# Shaping an antibody interface against a methyltransferase

The target is an S-adenosylmethionine-dependent methyltransferase from Alphaproteobacteria, possibly one domain of it: MTHVLTVIGKVCPTEHGFEIRIDEAFRQGLTGLEQFSHAFVLWLADRTDAPGTVPLTCPAPYTSSDQGVGVFASRSPDRPNPICFSAIAITGVDLKIGSITTPYIDTLPETPVIDIKPYFPASDLVSTAHIPAHFSHWPMSYEESALFDWSAEFR

The starting binder is an antibody Fv: VH: EVQLVQSGAEVKKPGESLKISCKGSGYILRGDRFGWVRQMPGKGLEWMGLIYPIASDTEYSPSFQGQVTISADKSITTAYLQWSSLKASDTAMYYCAREGGPLWGAFFSWGQGTLVTVSS VL: DIVMTQTPLSSPVTLGQPASISCRSSQSLQLNPKYTLLSWLQQRPGQPPRLLIYEVSNRFSGVPDRFSGSGAGTDFTLKISRVEAEDVGVYYCMQNLESPNTFGGGTKVEIK

A model of the two together, with the target as the first chain:
């Protein structure tokens, strides 16, 4: 069974960070978003690969472990539905032009956006979360990730 | 942790050119911006300017506009501060600093500094 | 340009006692209802600056909880609840709201 997703906008780099430009048809959906400090942006890792050929495992993607992982135990864009998401800080929302400004989003320019959801601590903060022990050196918060040297973490 | 490593101390004469560097020693986020800060001997901090390497955009304090050039390499991992003709008044410590990414609105990472001495 | 005014210029403090540093900006540092772009830096003798507090009151990673920031609009305060020997240095406030970014003149904390 196949379902259709609608692209609602795209990511654009700017002089002071990034802008998420929302297509005119969807701009009314931004009403009230400016009242939140953070949101999740759902985006497509837009690829040319045939959908039926995506592997379900990745051999040892992390330098901290020799174990292979399933795609659902990873955030690799190489997966059956290449839907990714990023947390962003919202620095501004302009409803008239469909603009959300943020200092950072980890996407390529022109990346298609399919959804935006506000961050809610009640739903999105898991204060007792665990991850595998070989990630124990990874930062534990969004802000701390800015300090971390990711260059040696992936194969 | 990503470190900012600056080029070594420089001793120069007035009128000479100079280019100093600031390199991130690991993964630099595409949204990061590099700033340059001057500290004259015994004085406070002065913001000189900022470069956003992925957009090739550079911003200068009015006090430094036309006095220095801020640039970055194509790999976006190294920022530069450059004088075409040094003056004795350029004697100072120069820091690079990093902002942007998930932790924005503050310079959260600082290089060790580059001492520039300009004397006859 | 946004002018940042710090007081006091020097704060000699007995070990274990509190210190309080004020910063006043010439205009509001509020970007929007959620964000106020004021940070505090520490510069120990012979060291580069390091970030202590961002967005008025958030302690940066690795900063001891004896450091706290507060304020709103144009008036901000950095407090050290119990000064330790390692806290000797110069403290700066900084605004990141508009170009040129500007620093306060600095407050020297020293042990008396």
């Amino acid at each position: 069974m196949t379902h259709v997703l609608t692209v609602i906008g795209k990511v654009c780099p700017t002089e002071h960070g990034f802008e998420i430009r929302i297509d005119e048809a969807f701009r009314q959906g931004l009403t009230g978003l400016e009242q939140f400090s953070h949101a999740f942006v759902l985006w497509l890792a837009d690829r040319t690969d045939a959908p039926g050929t995506v592997p379900l495992t990745c051999p040892a993607p992390y330098t901290s472990s020799d174990q292979g992982v399933g795609v659902f135990a990873s955030r690799s864009p190489d997966r059956p539905n290449p839907i990714c998401f990023s947390a962003i800080a919202i620095t501004g929302v302009d409803l008239k032009i469909g603009s959300i400004t943020t200092p950072y989003i980890d996407t390529l320019p022109e990346t298609p956006v399919i959804d935006i959801k506000p961050y809610f601590p009640a739903s999105d903060l898991v204060s007792t979360a665990h991850i595998p022990a070989h990630f124990s050196h990874w930062p534990m918060s969004y802000e701390e990730s800015a300090l971390f040297d990711w260059s040696a973490e992936f194969r | 942790e990503v470190q900012l490593v600056q080029s070594g101390a420089e001793v120069k004469k007035p009128g000479e050119s100079l280019k100093i560097s600031c390199k991130g020693s690991g993964y630099i986020l595409r949204g990061d911006r590099f700033g340059w800060v001057r500290q004259m001997p015994g004085k406070g901090l002065e913001w000189m300017g900022l470069i956003y390497p992925i957009a090739s955009d550079t911003e200068y304090s009015p006090s430094f506009q036309g006095q220095v050039t801020i640039s970055a390499d194509k790999s976006i991992t190294t920022a530069y501060l450059q004088w075409s003709s040094l003056k004795a008044s350029d004697t100072a410590m120069y820091y690079c600093a990093r902002e942007g990414g998930p932790l924005w609105g503050a310079f959260f990472s600082w290089g060790q500094g580059t001492l520039v001495t300009v004397s006859s | 340009d946004i002018v940042m005014t710090q007081t006091p210029l020097s704060s000699p403090v007995t070990l274990g006692q509190p210190a309080s540093i004020s910063c006043r900006s010439s205009q509001s540092l509020q970007l929007n209802p959620k964000y106020t772009l004021l940070s505090w830096l520490q510069q120990r003798p012979g060291q580069p600056p390091r970030l202590l507090i961002y967005e008025v009151s958030n302690r940066f990673s690795g900063v001891p909880d004896r450091f706290s920031g507060s304020g709103a609009g144009t008036d901000f305060t950095l407090k050290i609840s119990r000064v330790e020997a390692e806290d000797v240095g110069v403290y700066y406030c900084m605004q990141n709201l508009e170009s040129p970014n500007t620093f306060g003149g600095g407050t020297k904390v020293e042990i008396k």

The site on the target spans P13 to F18, E34 to H38, A89 to T91, loop residues around Y104, and a helix from Y142 to L147 with the loop after it. Binder residues are marked HC (heavy chain) or LC (light chain), and unmarked residues belong to the target. Numbering is sequential along each chain. All structures and outcomes here are computed, and none has been confirmed by experiment.

## The heavy and light loops around A89 to T91

What happens when HC Y52S in CDR-H2 is combined with HC W104M in CDR-H3?

Result: The mutant ranks lower than the start, which is kept. HC Y52 lay against E15 and G17 and hydrogen-bonded to the G17 backbone, while HC W104 covered A89, T91 and P103. With both rings gone, the binder cannot be placed reliably, and the two effects cannot be separated.

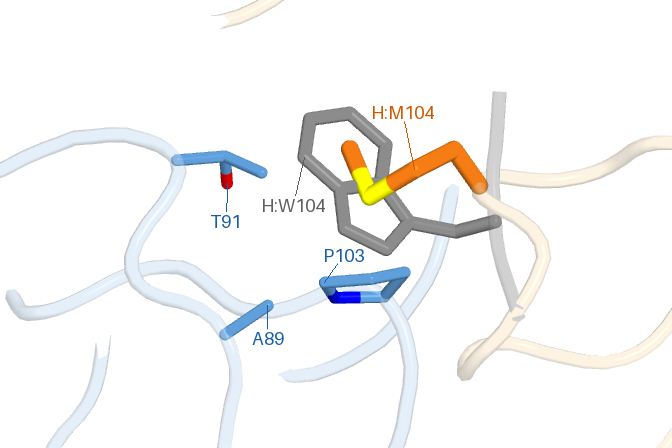
HC W104M beside A89, T91 and P103, with the old side chain gray, the new one orange and target residues blue. In every panel, a dashed line is a polar contact in that particular model; the text counts only contacts that most of the models share.

How does LC K34F in CDR-L1 fare?

Result: It is predicted to improve binding and becomes the best design so far. The lysine hydrogen-bonded to the backbones of E34 and Q35. Phenylalanine gives up those bonds but keeps the contacts with Q35, F36 and S37, while neighboring LC Y35 stops resting on S37. A flat, nonpolar ring may suit this surface better than a flexible, charged chain.

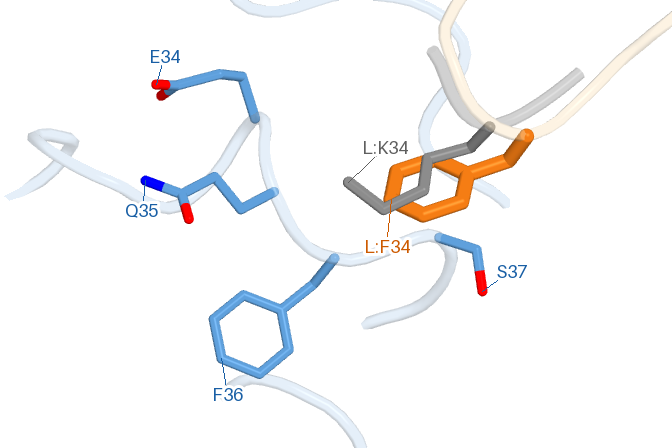
LC K34F with E34, Q35, F36 and S37.

## The helix from Y142 to L147

What is the effect of HC L103Y in CDR-H3?

Result: The predicted effect is strongly negative, so leucine stays. It only grazes E143, A146 and L147, and the tyrosine mutant has no dependable modelled position. A longer, rigid ring may not fit beside the helix.

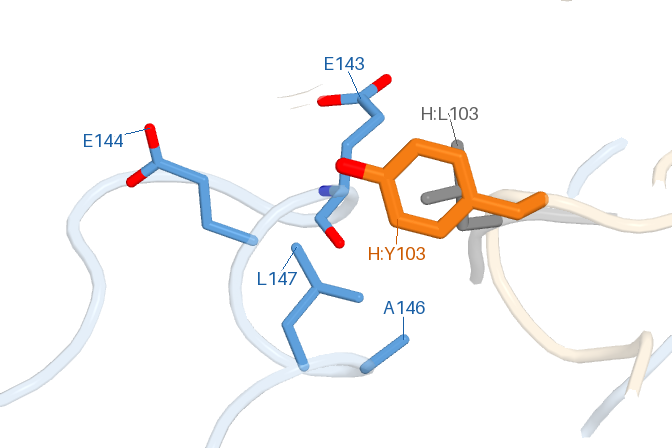
HC L103Y with E143, E144, A146 and L147.

Where does LC F60E in CDR-L2 rank?

Result: It ranks far lower and is dropped. The phenylalanine leaned on L147, whereas glutamate leaves the complex uncertain. Placing a charge against a leucine probably spoils a hydrophobic contact.

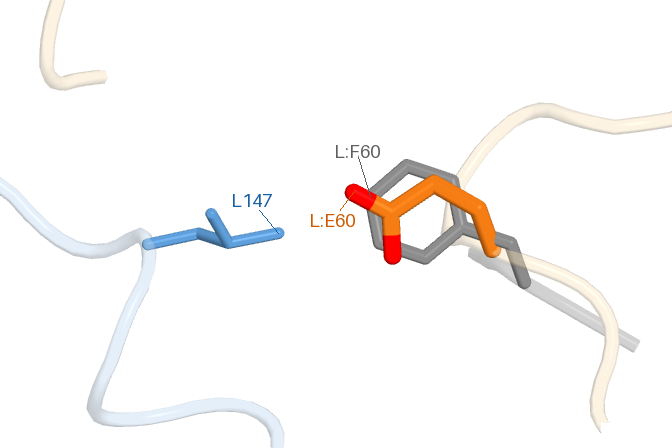
LC F60E beside L147.

What does HC G101I do in CDR-H3?

Result: This replacement is predicted to impair binding severely, and glycine is retained. Glycine just brushes P103 and Y104, and no trustworthy arrangement emerges with isoleucine. The loop may need a backbone shape that glycine adopts more easily.

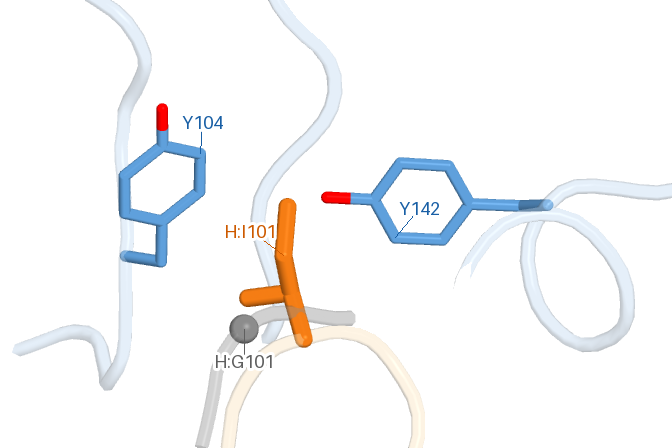
HC G101I with Y104 and Y142.

And HC P102M, one position along?

Result: It ranks far below the best design so far and is set aside. Proline nestles against Y104, Y142 and A146, while the methionine mutant cannot be positioned with confidence. The compact ring plausibly both fills this spot and stiffens the loop.

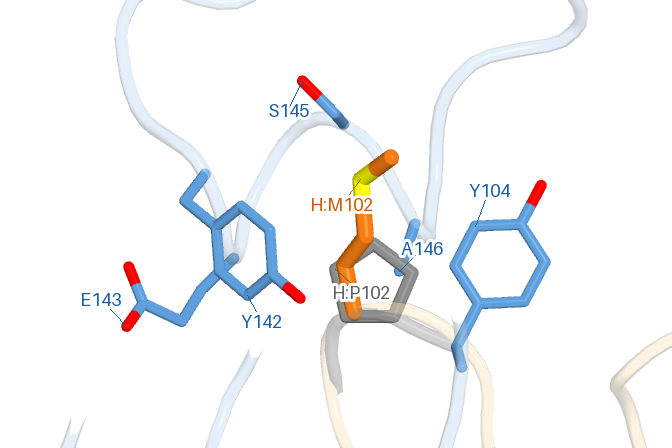
HC P102M among Y104, Y142, E143, S145 and A146.

## The strand surface and the loop around H16

How do HC R33K in CDR-H1 and HC W104V in CDR-H3 perform together?

Result: Their predicted effect is negative, and neither is kept. Lysine reproduces arginine's contact and backbone hydrogen bond with H16. Valine reaches only T91, whereas tryptophan also covered A89 and P103. That lost coverage is the likelier cause, though the pair does not isolate it.

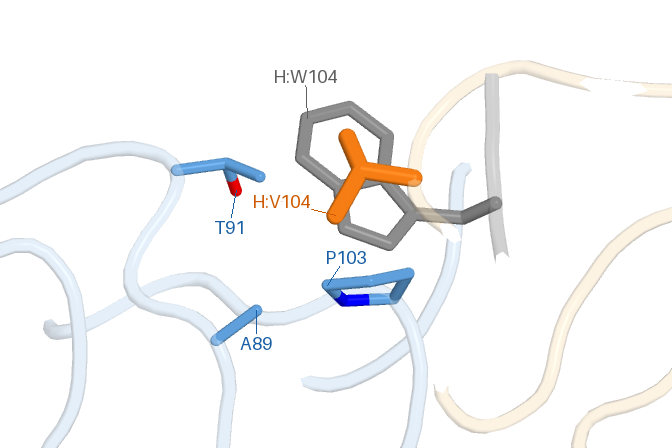
HC W104V with A89, T91 and P103.

What follows from pairing LC Y35F in CDR-L1 with LC F60L in CDR-L2?

Result: The mutant ranks higher and is now the best design so far. Without its hydroxyl, LC F35 loses a hydrogen bond to the S37 backbone but settles against S37, H38 and A89. LC L60 preserves the nonpolar contact with L147. Elsewhere, HC P102 and LC Y54 now meet E143, and the LC S61 backbone hydrogen-bonds to E144. Either replacement, or both, could account for the gain.

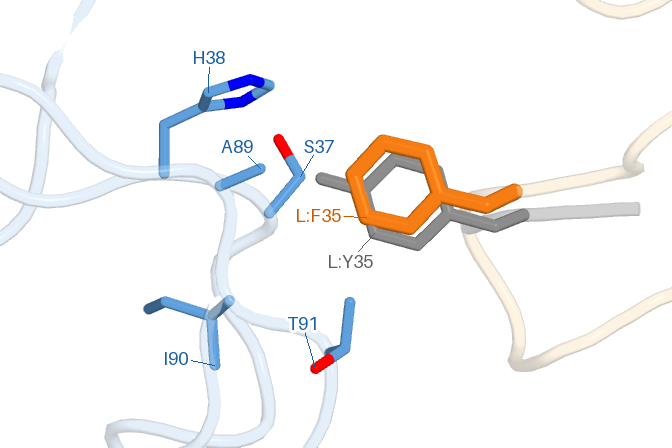
LC Y35F with S37, H38, A89, I90 and T91.

What does HC Y52S do by itself?

Result: The ranking is essentially unchanged, and tyrosine stays. Serine merely skims T14 and E15, the hydrogen bond to G17 disappears, and HC R33 loses its hold on H16. The contacts do not explain why this costs so little. The outcome points toward HC W104M as the problem in the first mutant, although the light chain has since changed.

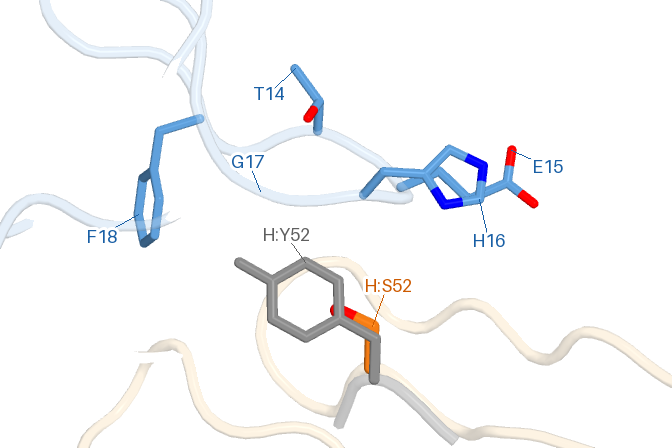
HC Y52S beside T14 through F18.

What if CDR-L1 takes both LC F34I and LC F35S?

Result: Binding is predicted to be greatly impaired, so both phenylalanines remain. LC F34 lay along Q35, F36 and S37, and LC F35 against S37, H38 and A89. The mutant has no reliable placement, perhaps because the smaller side chains leave too much of this surface uncovered.

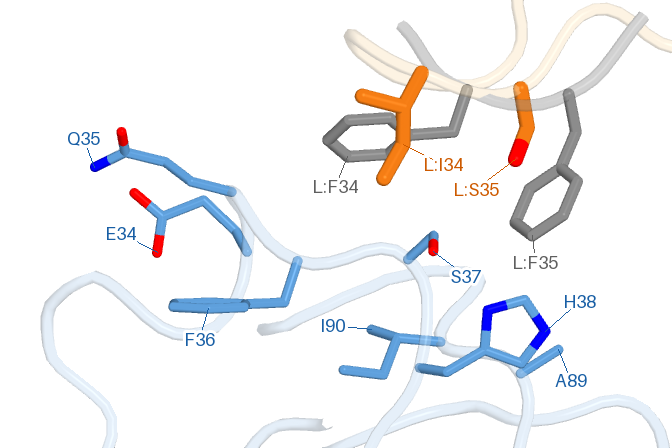
LC F34I and LC F35S with E34 through H38, A89 and I90.

## Heavy-chain contacts at L147 and E15

How does HC F108V in CDR-H3 compare?

Result: Its predicted effect is about neutral, and it is not carried forward. Valine keeps the contact with L147 but loses A146. HC Y52 gains T14 and HC I54 gains P13, while HC V2 loses D149 and HC P102 loses E143. These shifts may offset one another.

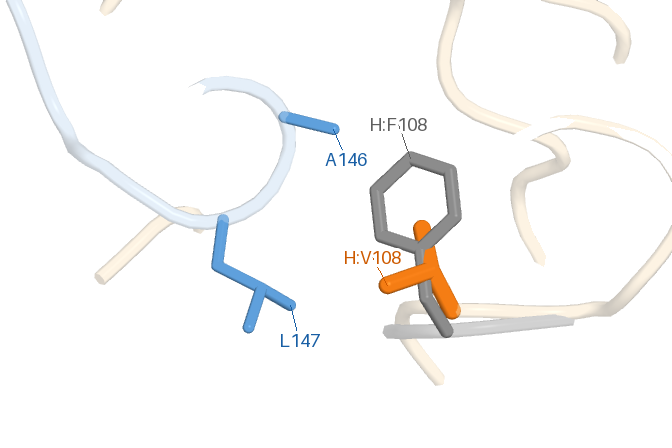
HC F108V with A146 and L147.

What comes of HC Y52W with HC D57T, both in CDR-H2?

Result: The predicted effect is positive, making this the best design so far. Tryptophan gives up the hydrogen bond to G17 but still touches E15 and G17, and extends to F18. Threonine keeps the contact with E15 without aspartate's negative charge. Broader contact and relief of repulsion are both plausible, and neither replacement can be credited alone.

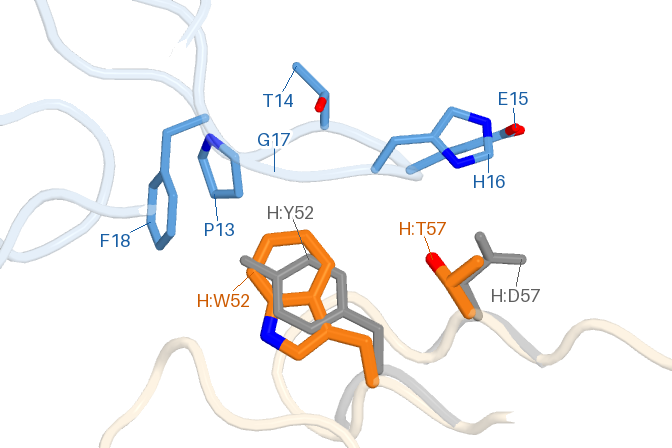
HC Y52W and HC D57T beside P13 through F18.

## The surfaces at Y104 and S37

Where does HC G101Y in CDR-H3 with LC F34S in CDR-L1 rank?

Result: The pair ranks lower and is not kept. Glycine scarcely reached Y104, whereas tyrosine rests on Y104 and Y142. Serine retains S37 but loses Q35 and F36. Among other shifts, HC R30 gains a salt bridge to D106, while HC P102 loses Y104 and LC Y54 loses E143. A large residue can thus be accommodated at HC 101, but the new contacts apparently fail to repay the losses.

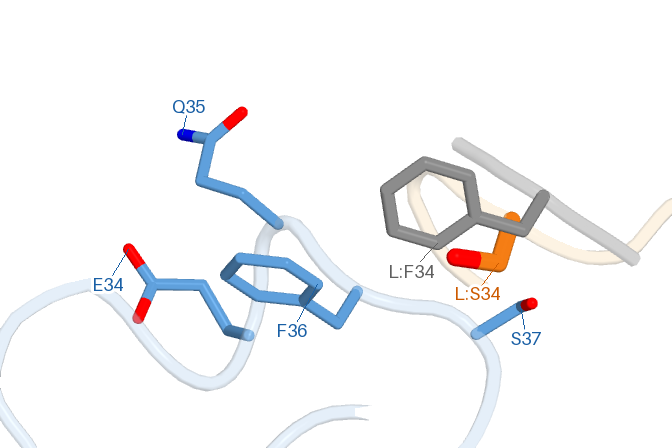
LC F34S with E34, Q35, F36 and S37.

How about HC G101L with LC F35S, in the same two loops?

Result: The predicted effect is sharply negative, and both are discarded. Glycine made slight contact with Y104, and the phenylalanine covered S37, H38 and A89. The new complex is too uncertain to read. An altered CDR-H3 shape, the missing ring or both could be responsible.

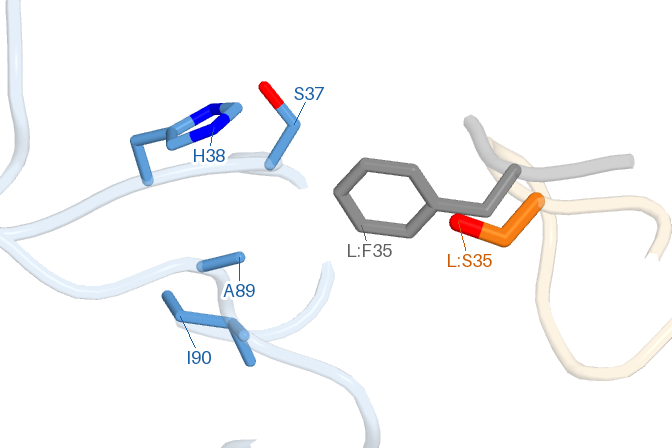
LC F35S with S37, H38, A89 and I90.

## The whole interface

The best design overall carries HC Y52W, HC D57T, LC K34F, LC Y35F and LC F60L. It ranks far higher than the start, and its interface is predicted with confidence.

Its sequence is: VH: EVQLVQSGAEVKKPGESLKISCKGSGYILRGDRFGWVRQMPGKGLEWMGLIWPIASTTEYSPSFQGQVTISADKSITTAYLQWSSLKASDTAMYYCAREGGPLWGAFFSWGQGTLVTVSS VL: DIVMTQTPLSSPVTLGQPASISCRSSQSLQLNPFFTLLSWLQQRPGQPPRLLIYEVSNRLSGVPDRFSGSGAGTDFTLKISRVEAEDVGVYYCMQNLESPNTFGGGTKVEIK

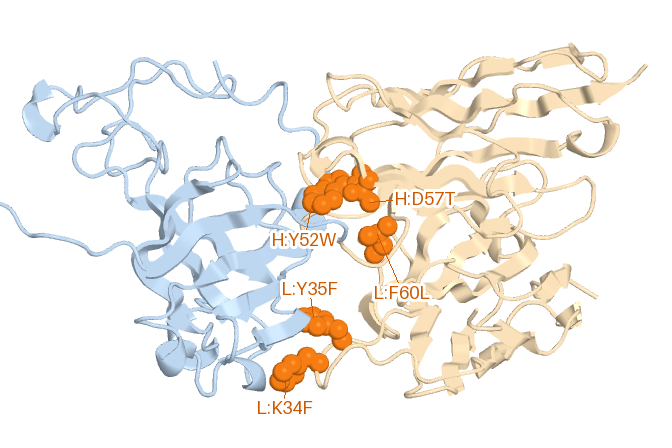
The final complex, with the target pale blue, the binder pale orange and side chains that differ from the start as orange spheres.

The predictions favor a largely nonpolar interface carried by CDR-H3 and CDR-L1. In CDR-H3 they prefer flexible HC G101, compact HC P102 between Y104 and the helix, aliphatic HC L103, and broad HC W104 over A89, T91 and P103. In CDR-L1 they prefer phenylalanines at LC 34 and LC 35, along Q35 to H38.

Around L147, hydrophobic character seems to matter more than size, with phenylalanine or leucine accepted at LC 60 and phenylalanine or valine at HC 108. Near E15, the favored combination is tryptophan at HC 52 with uncharged threonine at HC 57.

The predictions argue against acidic residues facing L147 and possibly E15, and against enlarging HC 101 to HC 103. They also disfavor shrinking the rings at HC 104, LC 34 and LC 35, although that evidence comes from paired replacements.